Side chains at the interface of a DUF1508 minibinder

The target was a DUF1508 domain-containing protein from a Pseudonocardiales bacterium, with this sequence: MVSVARSVHVPAPREPDNGAASWAEVPPPRERGFTWRFMSANNRSLAKSARTSPDLESCMATIRALQDGLGETIGEISRNGCGQWIWRIRLGDEVIATATRSYPREIRARMTCDAFVKLVAETVGSAPVQVMYR

Its site was a hydrophobic groove, edged by strands and lined by helices. The 93-residue minibinder began as: QNFFGWQIFPEGNEDLFENHFYPIDEEGEGELSEEERLRRMLRVYRRRFELIRRELEERRRRGELSPEEERAFLIFLASFRRAIEELERRLRQ

Predicted starting complex, target first:
């Protein structure tokens, strides 16, 4: 039942400025954007959502979409602006997950991307979901 | 106090929640059969479910639970219940 995503090497894309997300625009008590991380062995974050979801339900839906479409995902490996290697996972036209760190060698980025996909596949339905609030 | 799985954060709070724990399955999987690994995981998940449930009930009793916190607890408990049910299903096969 396990599917492994095919990997494709692509040129480094221009990275969005995720750091511009604004504590400075804080305040409506309304739902802020939500992101996810996948935690694995040694308490390390392996992956994070590539985009911010507008509410909790849509964030959870992106996790479900990744799990449901895992066999159709494509792992894209690219260099960032610092000469390090990162991976992203695309489902259709959308990038839905990205590495939480960069790697000095391309092979390491590829191996970690493949390991993440395998781990997600092995834990469909058995990986808990924790929502973090302050 | 290990956590394995998905964590969801309000944007901008990611750095406030560091996990400093070992994986749920600390033994080499090559030494344990799949059944033994599932049983160990099931024991851990049942224990954590009960601890989280007790914490929710205690906070309710003390009036120290915002609606957002309660929703987070309920989602967390539901995900553990589903995980437990899935592990039980696999052990029946």
């Amino acid at each position: 039942m396990v599917s492994v995503a095919r990997s494709v090497h692509v040129p480094a894309p221009r990275e969005p400025d995720n750091g511009a997300a604004s504590w400075a625009e804080v305040p409506p008590p309304r739902e802020r954007g939500f992101t996810w991380r996948f935690m694995s062995a040694n308490n390390r974050s392996l992956a994070k959502s590539a985009r911010t979801s507008p509410d909790l339900e849509s964030c959870m839906a992106t996790i479900r979409a990744l799990q449901d479409g895992l066999g159709e995902t494509i792992g894209e490996i690219s260099r960032n602006g610092c000469g390090q290697w990162i991976w992203r996972i695309r489902l259709g036209d959308e990038v839905i997950a990205t590495a939480t760190r960069s790697y000095p060698r391309e092979i390491r980025a590829r191996m970690t991307c493949d390991a993440f996909v395998k781990l997600v596949a092995e834990t469909v339905g058995s990986a808990p979901v924790q929502v973090m609030y302050r | 106090q290990n956590f394995f799985g998905w964590q969801i954060f309000p944007e901008g709070n990611e750095d406030l929640f560091e996990n400093h724990f070992y994986p749920i399955d600390e033994e080499g999987e090559g030494e344990l059969s799949e059944e033994e690994r599932l049983r160990r995981m099931l024991r851990v998940y049942r224990r954590r479910f009960e601890l989280i449930r007790r914490e929710l009930e205690e906070r309710r009793r003390r009036g120290e639970l915002s609606p957002e916190e309660e929703r987070a607890f309920l989602i967390f408990l539901a995900s553990f219940r589903r995980a437990i049910e899935e592990l039980e299903r696999r052990l029946r096969q």

The binder's strand lay between target segments T35 to M39 and P128 to M132, hydrogen-bonding to both backbones and placing its own W6 and I8 in the groove. Its second helix covered the target's C-terminal stretch. All structures and outcomes here were computed, with no measured affinity behind them. Below, mutated residues belong to the binder and their contact partners to the target, and the baseline is the best design so far.

The first mutant combined F9Y and A83T. In the strand, F9 had paired with T35 and rested against R37 and M132, while A83, in the second helix, met S126. Grafting both onto the starting baseline loosened its predicted grip. No reliable bound structure emerged, so contacts could not explain the loss.

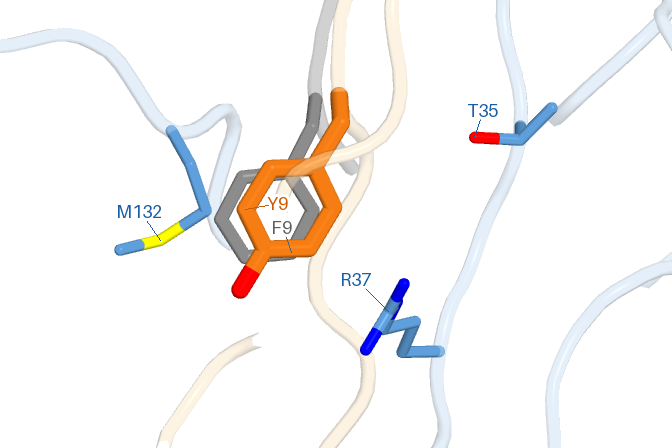
F9Y beside target T35, R37 and M132, with the old side chain gray, the new one orange and the target's residues blue. These views use one predicted model apiece and draw its polar contacts as dashes; a bond that most other predictions lack is treated as absent in the text.

F17E replaced a loop phenylalanine that lay against M132. If tested, it was expected to come out ahead of the baseline. The glutamate formed a salt bridge with R37, suggesting that charge pairing served this loop better than a hydrophobic contact. F17E was carried forward.

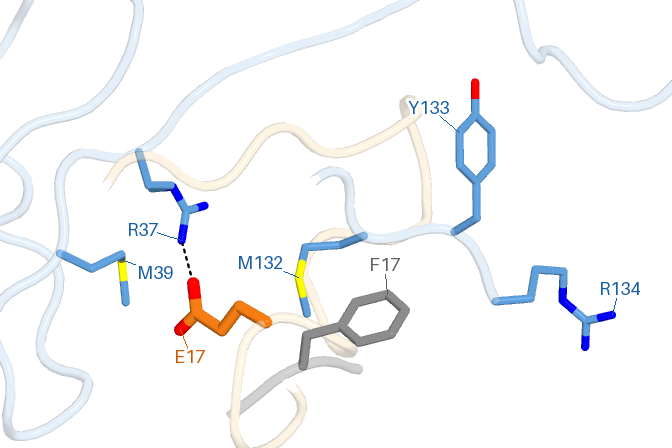
F17E with target R37, M39 and M132.

The next mutant paired P10D with F76I. P10 had ended the strand against F34 and Y133, and F76, in the second helix, had covered P128, V129 and Q130. In this mutant, the modelled interaction was weakened. D10 kept both neighbours and added a backbone hydrogen bond to M132, but the binder shifted and I76 lay against I107 and M111. A charge beside aromatic rings may have been costly, though neither mutation was isolated.

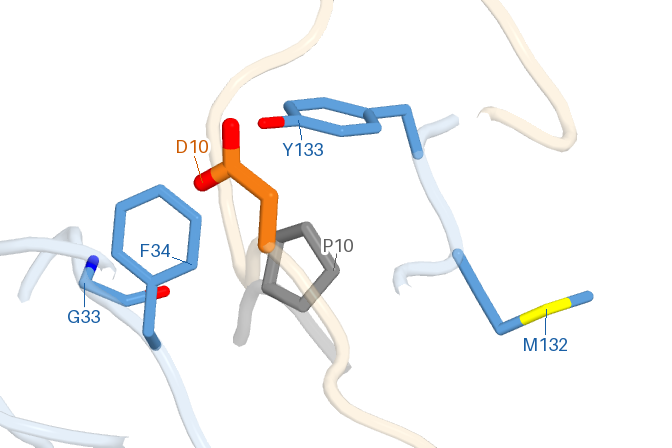
P10D with target F34, M132 and Y133.

R90E reversed a charge near the end of the second helix, where arginine had only grazed E122, V124 and S126. Under this mutation, predicted affinity went down. The binder shifted, and E90 found no lasting partner. Losing a loose attraction to the acidic E122 was one possible cause, but such faint contacts explained little.

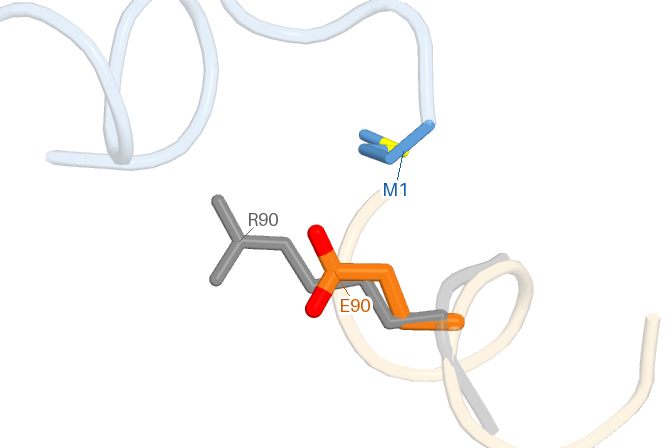
R90E with target M1, the old binder superimposed on the new pose.

Y45N removed a ring in the first helix that had brushed S126 and P128. Given this mutation, computed binding dropped. N45 made no steady contact, and binder F4 lost target L119. The tyrosine may have sheltered the edge of the interface or supported the binder's fold in a way that a short amide could not.

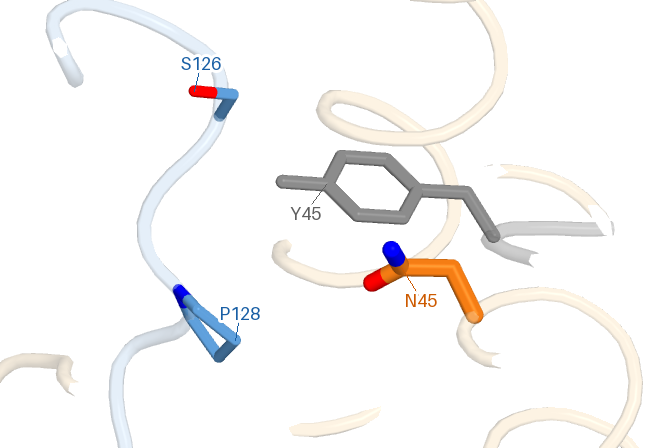
Y45N with target S126 and P128.

E68R and A83S both changed the second helix, where E68 had leaned on Y133 and A83 on S126. Adding them to the baseline loosened its modelled hold. The binder moved, with R68 hydrogen-bonding to the backbone of V124 and S83 skimming R110 and D114. Binder R71 lost both L56 and its salt bridge with E57, which may have contributed.

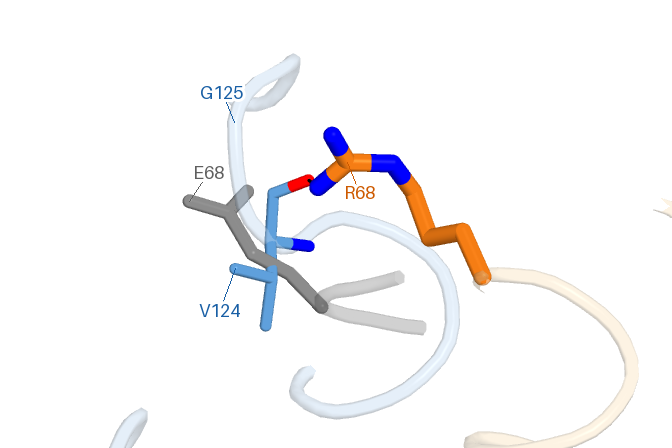
E68R with target V124 and G125, the old binder superimposed on the new pose.

A72L and R90Y lay in the same helix. A72 had sat against V131 and Y133, while R90 hardly reached the target. In a test, this mutant was predicted to finish far behind the baseline. It gave no trustworthy complex. Leucine might have crowded a space suited to alanine, but the loss of R90 could also have been responsible.

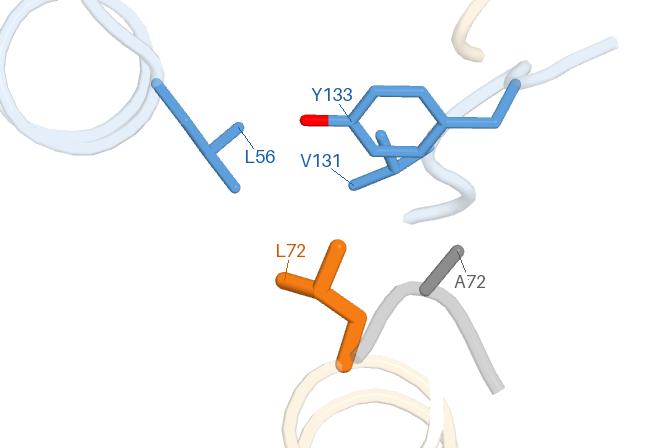
A72L with target L56, V131 and Y133, the mutant superimposed on the earlier design's pose.

E11P altered the loop just after the strand, where glutamate had made a backbone hydrogen bond with G33. The predicted interaction was about preserved, and the baseline stayed. Proline, which lacks a backbone NH, lost that bond but rested against G33 and F34, while binder P10 gained V131 and M132. The added packing plausibly offset the missing bond.

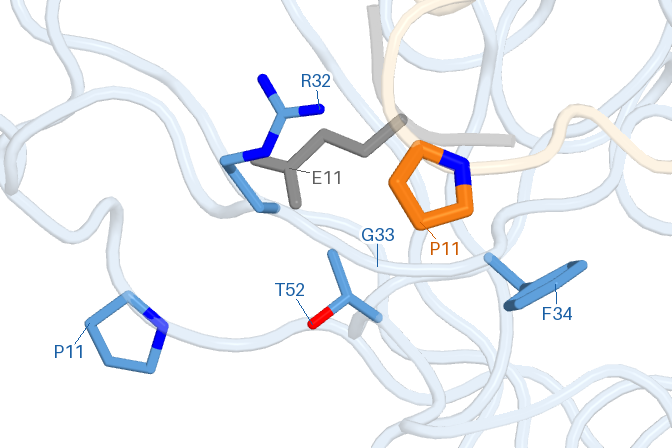
Binder mutation E11P with target R32, G33, F34 and T52.

F9A and F76S removed two rings at once, one lying on R37 and M132 and the other on P128, V129 and Q130. Under these mutations, predicted affinity went up sharply. A9 kept the backbone pairing with T35 and the contact with M132. S76 touched Q130 and hydrogen-bonded to the backbone of V131, and binder I52 now reached Q130. Smaller side chains probably let the helices settle closer, although the credit could not be divided. Both joined F17E in the baseline.

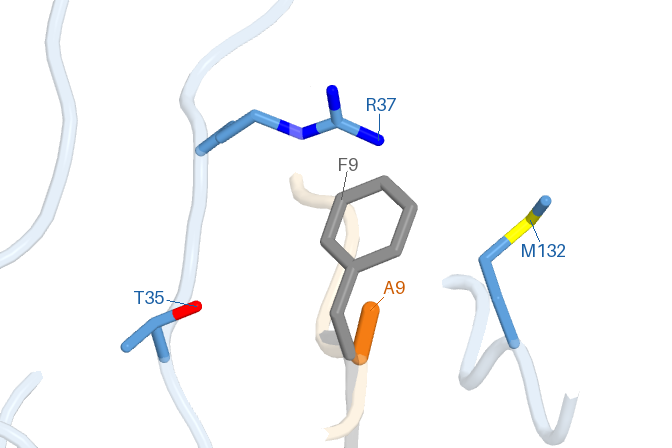
F9A with target T35, R37 and M132.

G5W and Q7V changed the strand. G5 had paired with the backbone of M39, and Q7 with that of R37 while touching M39 and M132. Given both, modelled binding stayed about level, and neither was kept. The backbone bonds survived, V7 held the same neighbours, and W5 spread over S40, A41 and P128. Strand side chains alternate in direction, so these two probably faced out of the groove and had room to vary.

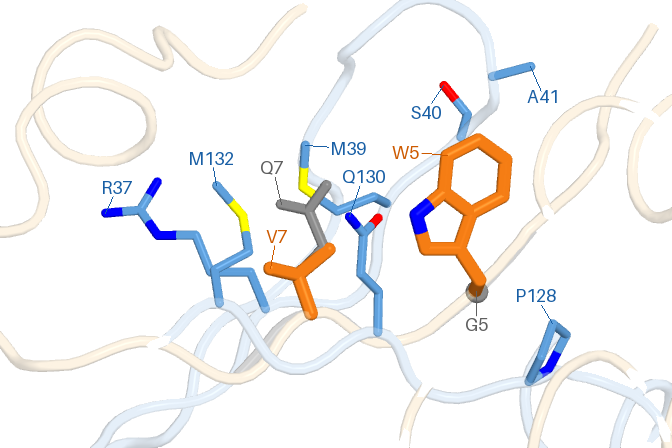
G5W and Q7V with target R37, M39, S40, A41, P128 and M132.

S79I replaced a serine of the second helix that had touched V129 and hydrogen-bonded to its backbone. Grafting it onto the baseline greatly loosened the predicted grip. The binder could no longer be placed with confidence. Isoleucine has no hydroxyl and adds branched bulk, so it likely both removed the bond and crowded the target's strand.

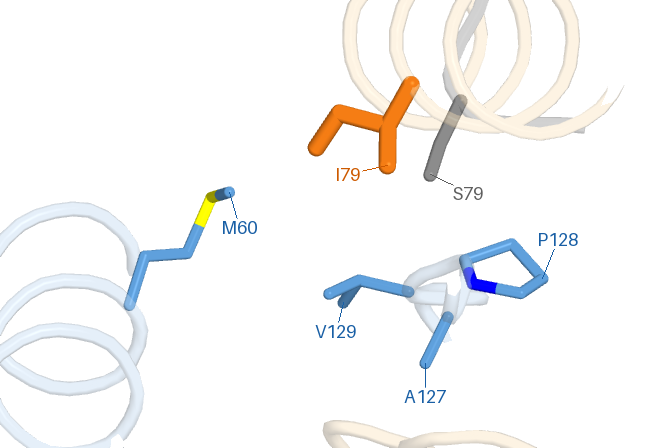
S79I with target M60, P128 and V129.

I8T changed a strand residue set deep among F34, W36, L56, C59, M60, I63, V129 and V131. If tested, it was expected to come out roughly level with the baseline, and it was not kept. The binder shifted, and T8 packed only against C59 but retained the backbone bonds to Q130 and M132. The lost packing would have suggested a penalty, so strand pairing may have mattered more here.

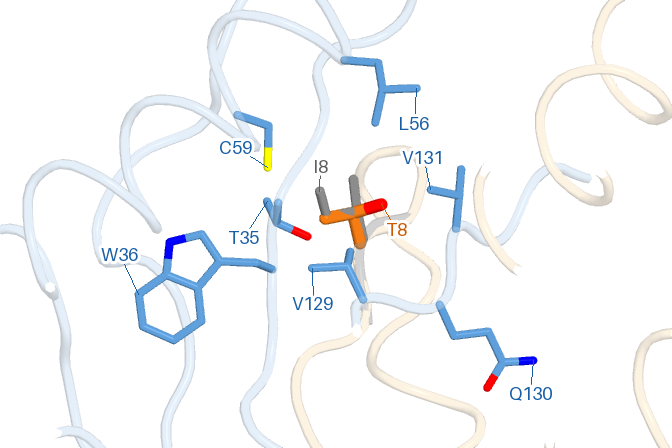
I8T with target W36, L56, C59, V129 and V131.

S76F restored the original ring, and came with R90S. S76 had met Q130 and bonded to the backbone of V131, while R90 just brushed S126. In this mutant, the computed interaction was much weakened. The binder shifted, F76 lay on V129 and Q130 without the hydrogen bond, S90 had no steady partner, and binder I52 lost Q130. This fitted a preference for serine at 76, though R90S may have shared the blame.

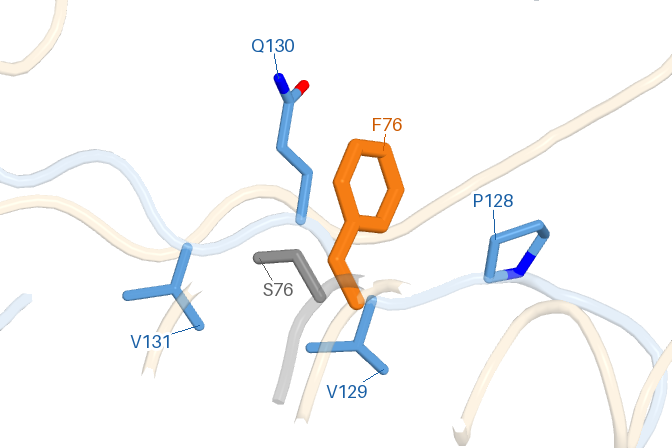
S76F with target V129, Q130 and V131.

F21Y and A83I came next. Loop residue F21 had touched N43 and bonded to it through the backbone, and A83 by now rested on P128. Under the pair, predicted affinity held about steady, leaving the baseline as it was. In a shifted complex, Y21 made no lasting contact, whereas I83 covered G125 through P128. A gain at one site may have balanced a loss at the other.

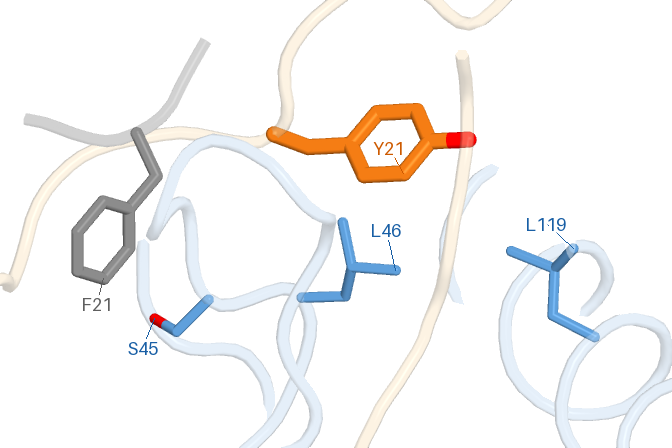
F21Y with target S45, L46 and L119, the old binder superimposed on the new pose.

F3Y was combined with I75R. F3, in the loop before the strand, had paired with the backbone of A41, and I75, in the second helix, had lain against M60. Given these mutations, predicted binding dropped. The binder moved, Y3 met S40, and R75 touched L56 and formed a salt bridge with E57, which binder R71 lost. The mutant seemed to have merely swapped one salt bridge for another while giving up a hydrophobic contact and a backbone bond.

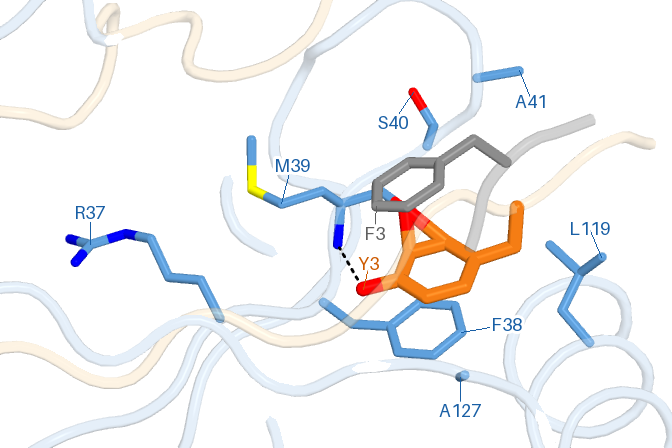
F3Y with target M39, S40 and A41, the old binder superimposed on the new pose.

E14K reversed the charge of a loop residue that had rested against R37. Placing it on the baseline improved the modelled grip. K14 only grazed W23, but binder P10 gained P29, R32 and R134. The benefit was probably indirect, with a rearranged loop seating the end of the strand more snugly. E14K was carried forward.

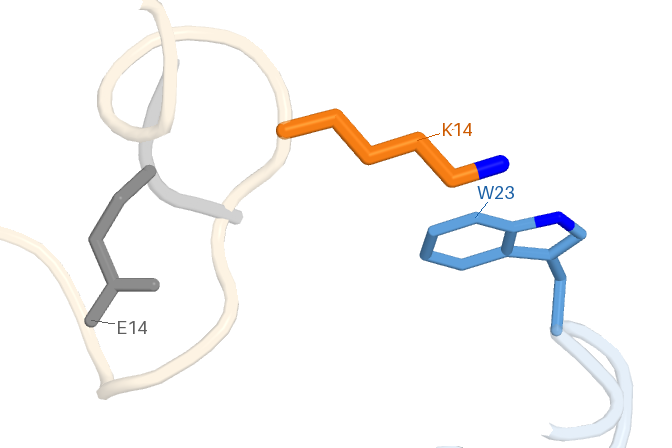
E14K with target W23, the old binder superimposed on the new pose.

P10L replaced the proline now surrounded by P29, R32, F34, Y133 and R134. If tested, it was predicted to fall behind the baseline. Leucine added a backbone bond to M132 but lost P29 and R134, and binder E11 lost its hydrogen bonds to R32 and T52. Proline's rigid ring likely shaped the exit from the strand.

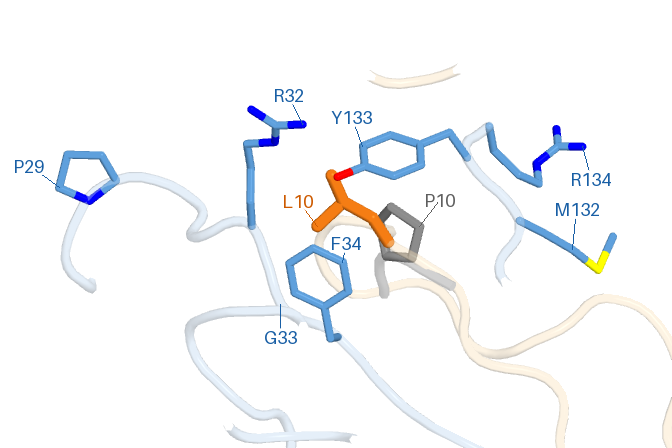
P10L with target P29, R32, F34, Y133 and R134.

P10V changed the same proline, together with N19S at a loop position in faint contact with R37. In this mutant, the predicted interaction was weakened. V10 kept R32, F34 and Y133 but lost P29 and R134, S19 had no steady partner, and binder E11 again lost its bond to R32. The resemblance to P10L pointed to the missing proline, though a part for N19S could not be excluded.

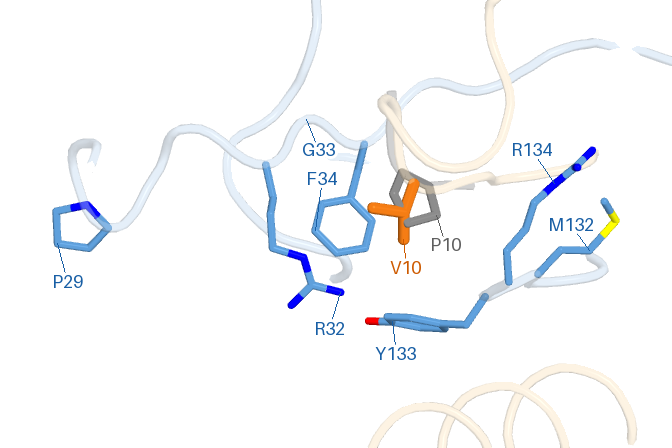
P10V with target P29, R32, F34, Y133 and R134.

The best design carried F9A, E14K, F17E and F76S, and was predicted to bind far better than the start, with a confidently modelled interface. Its sequence was: QNFFGWQIAPEGNKDLEENHFYPIDEEGEGELSEEERLRRMLRVYRRRFELIRRELEERRRRGELSPEEERAFLISLASFRRAIEELERRLRQ

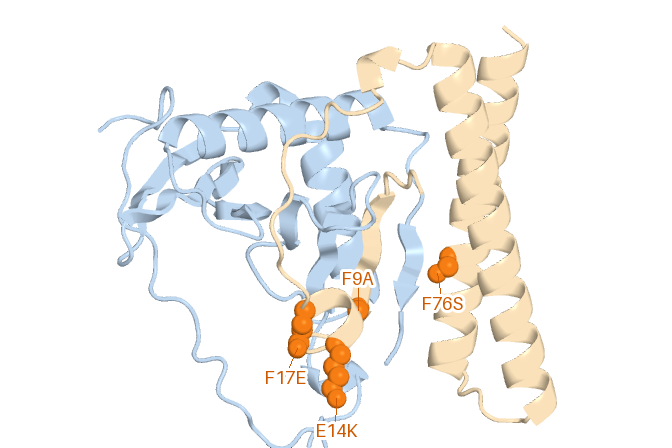
The whole final complex, with the target pale blue, the binder pale orange and the side chains that differ from the start as orange spheres.

The predictions favored a binder strand paired with both edges of the groove, with W6 and I8 pointing inward, although threonine was tolerated at 8 and W6 was never varied. Positions 5, 7 and 11 accepted substitutions, whereas position 10 preferred proline. In the following loop, they favored glutamate at 17, where it could pair with target R37, and lysine over glutamate at 14.

Along the second helix, they favored small residues facing the target's C-terminal strand: serine at 79, and serine at 76 together with alanine at strand position 9, each serine bonding to the target's backbone. Binder Y45 and R90 were worth keeping despite their sparse contacts, as were A72, the hydrophobic I75 and the salt bridge from R71 to target E57, on the weaker evidence of double mutants. The changes to avoid were bulk at 79 and probably at 72 and 76, an acid at 90, and loss of the proline that ended the strand.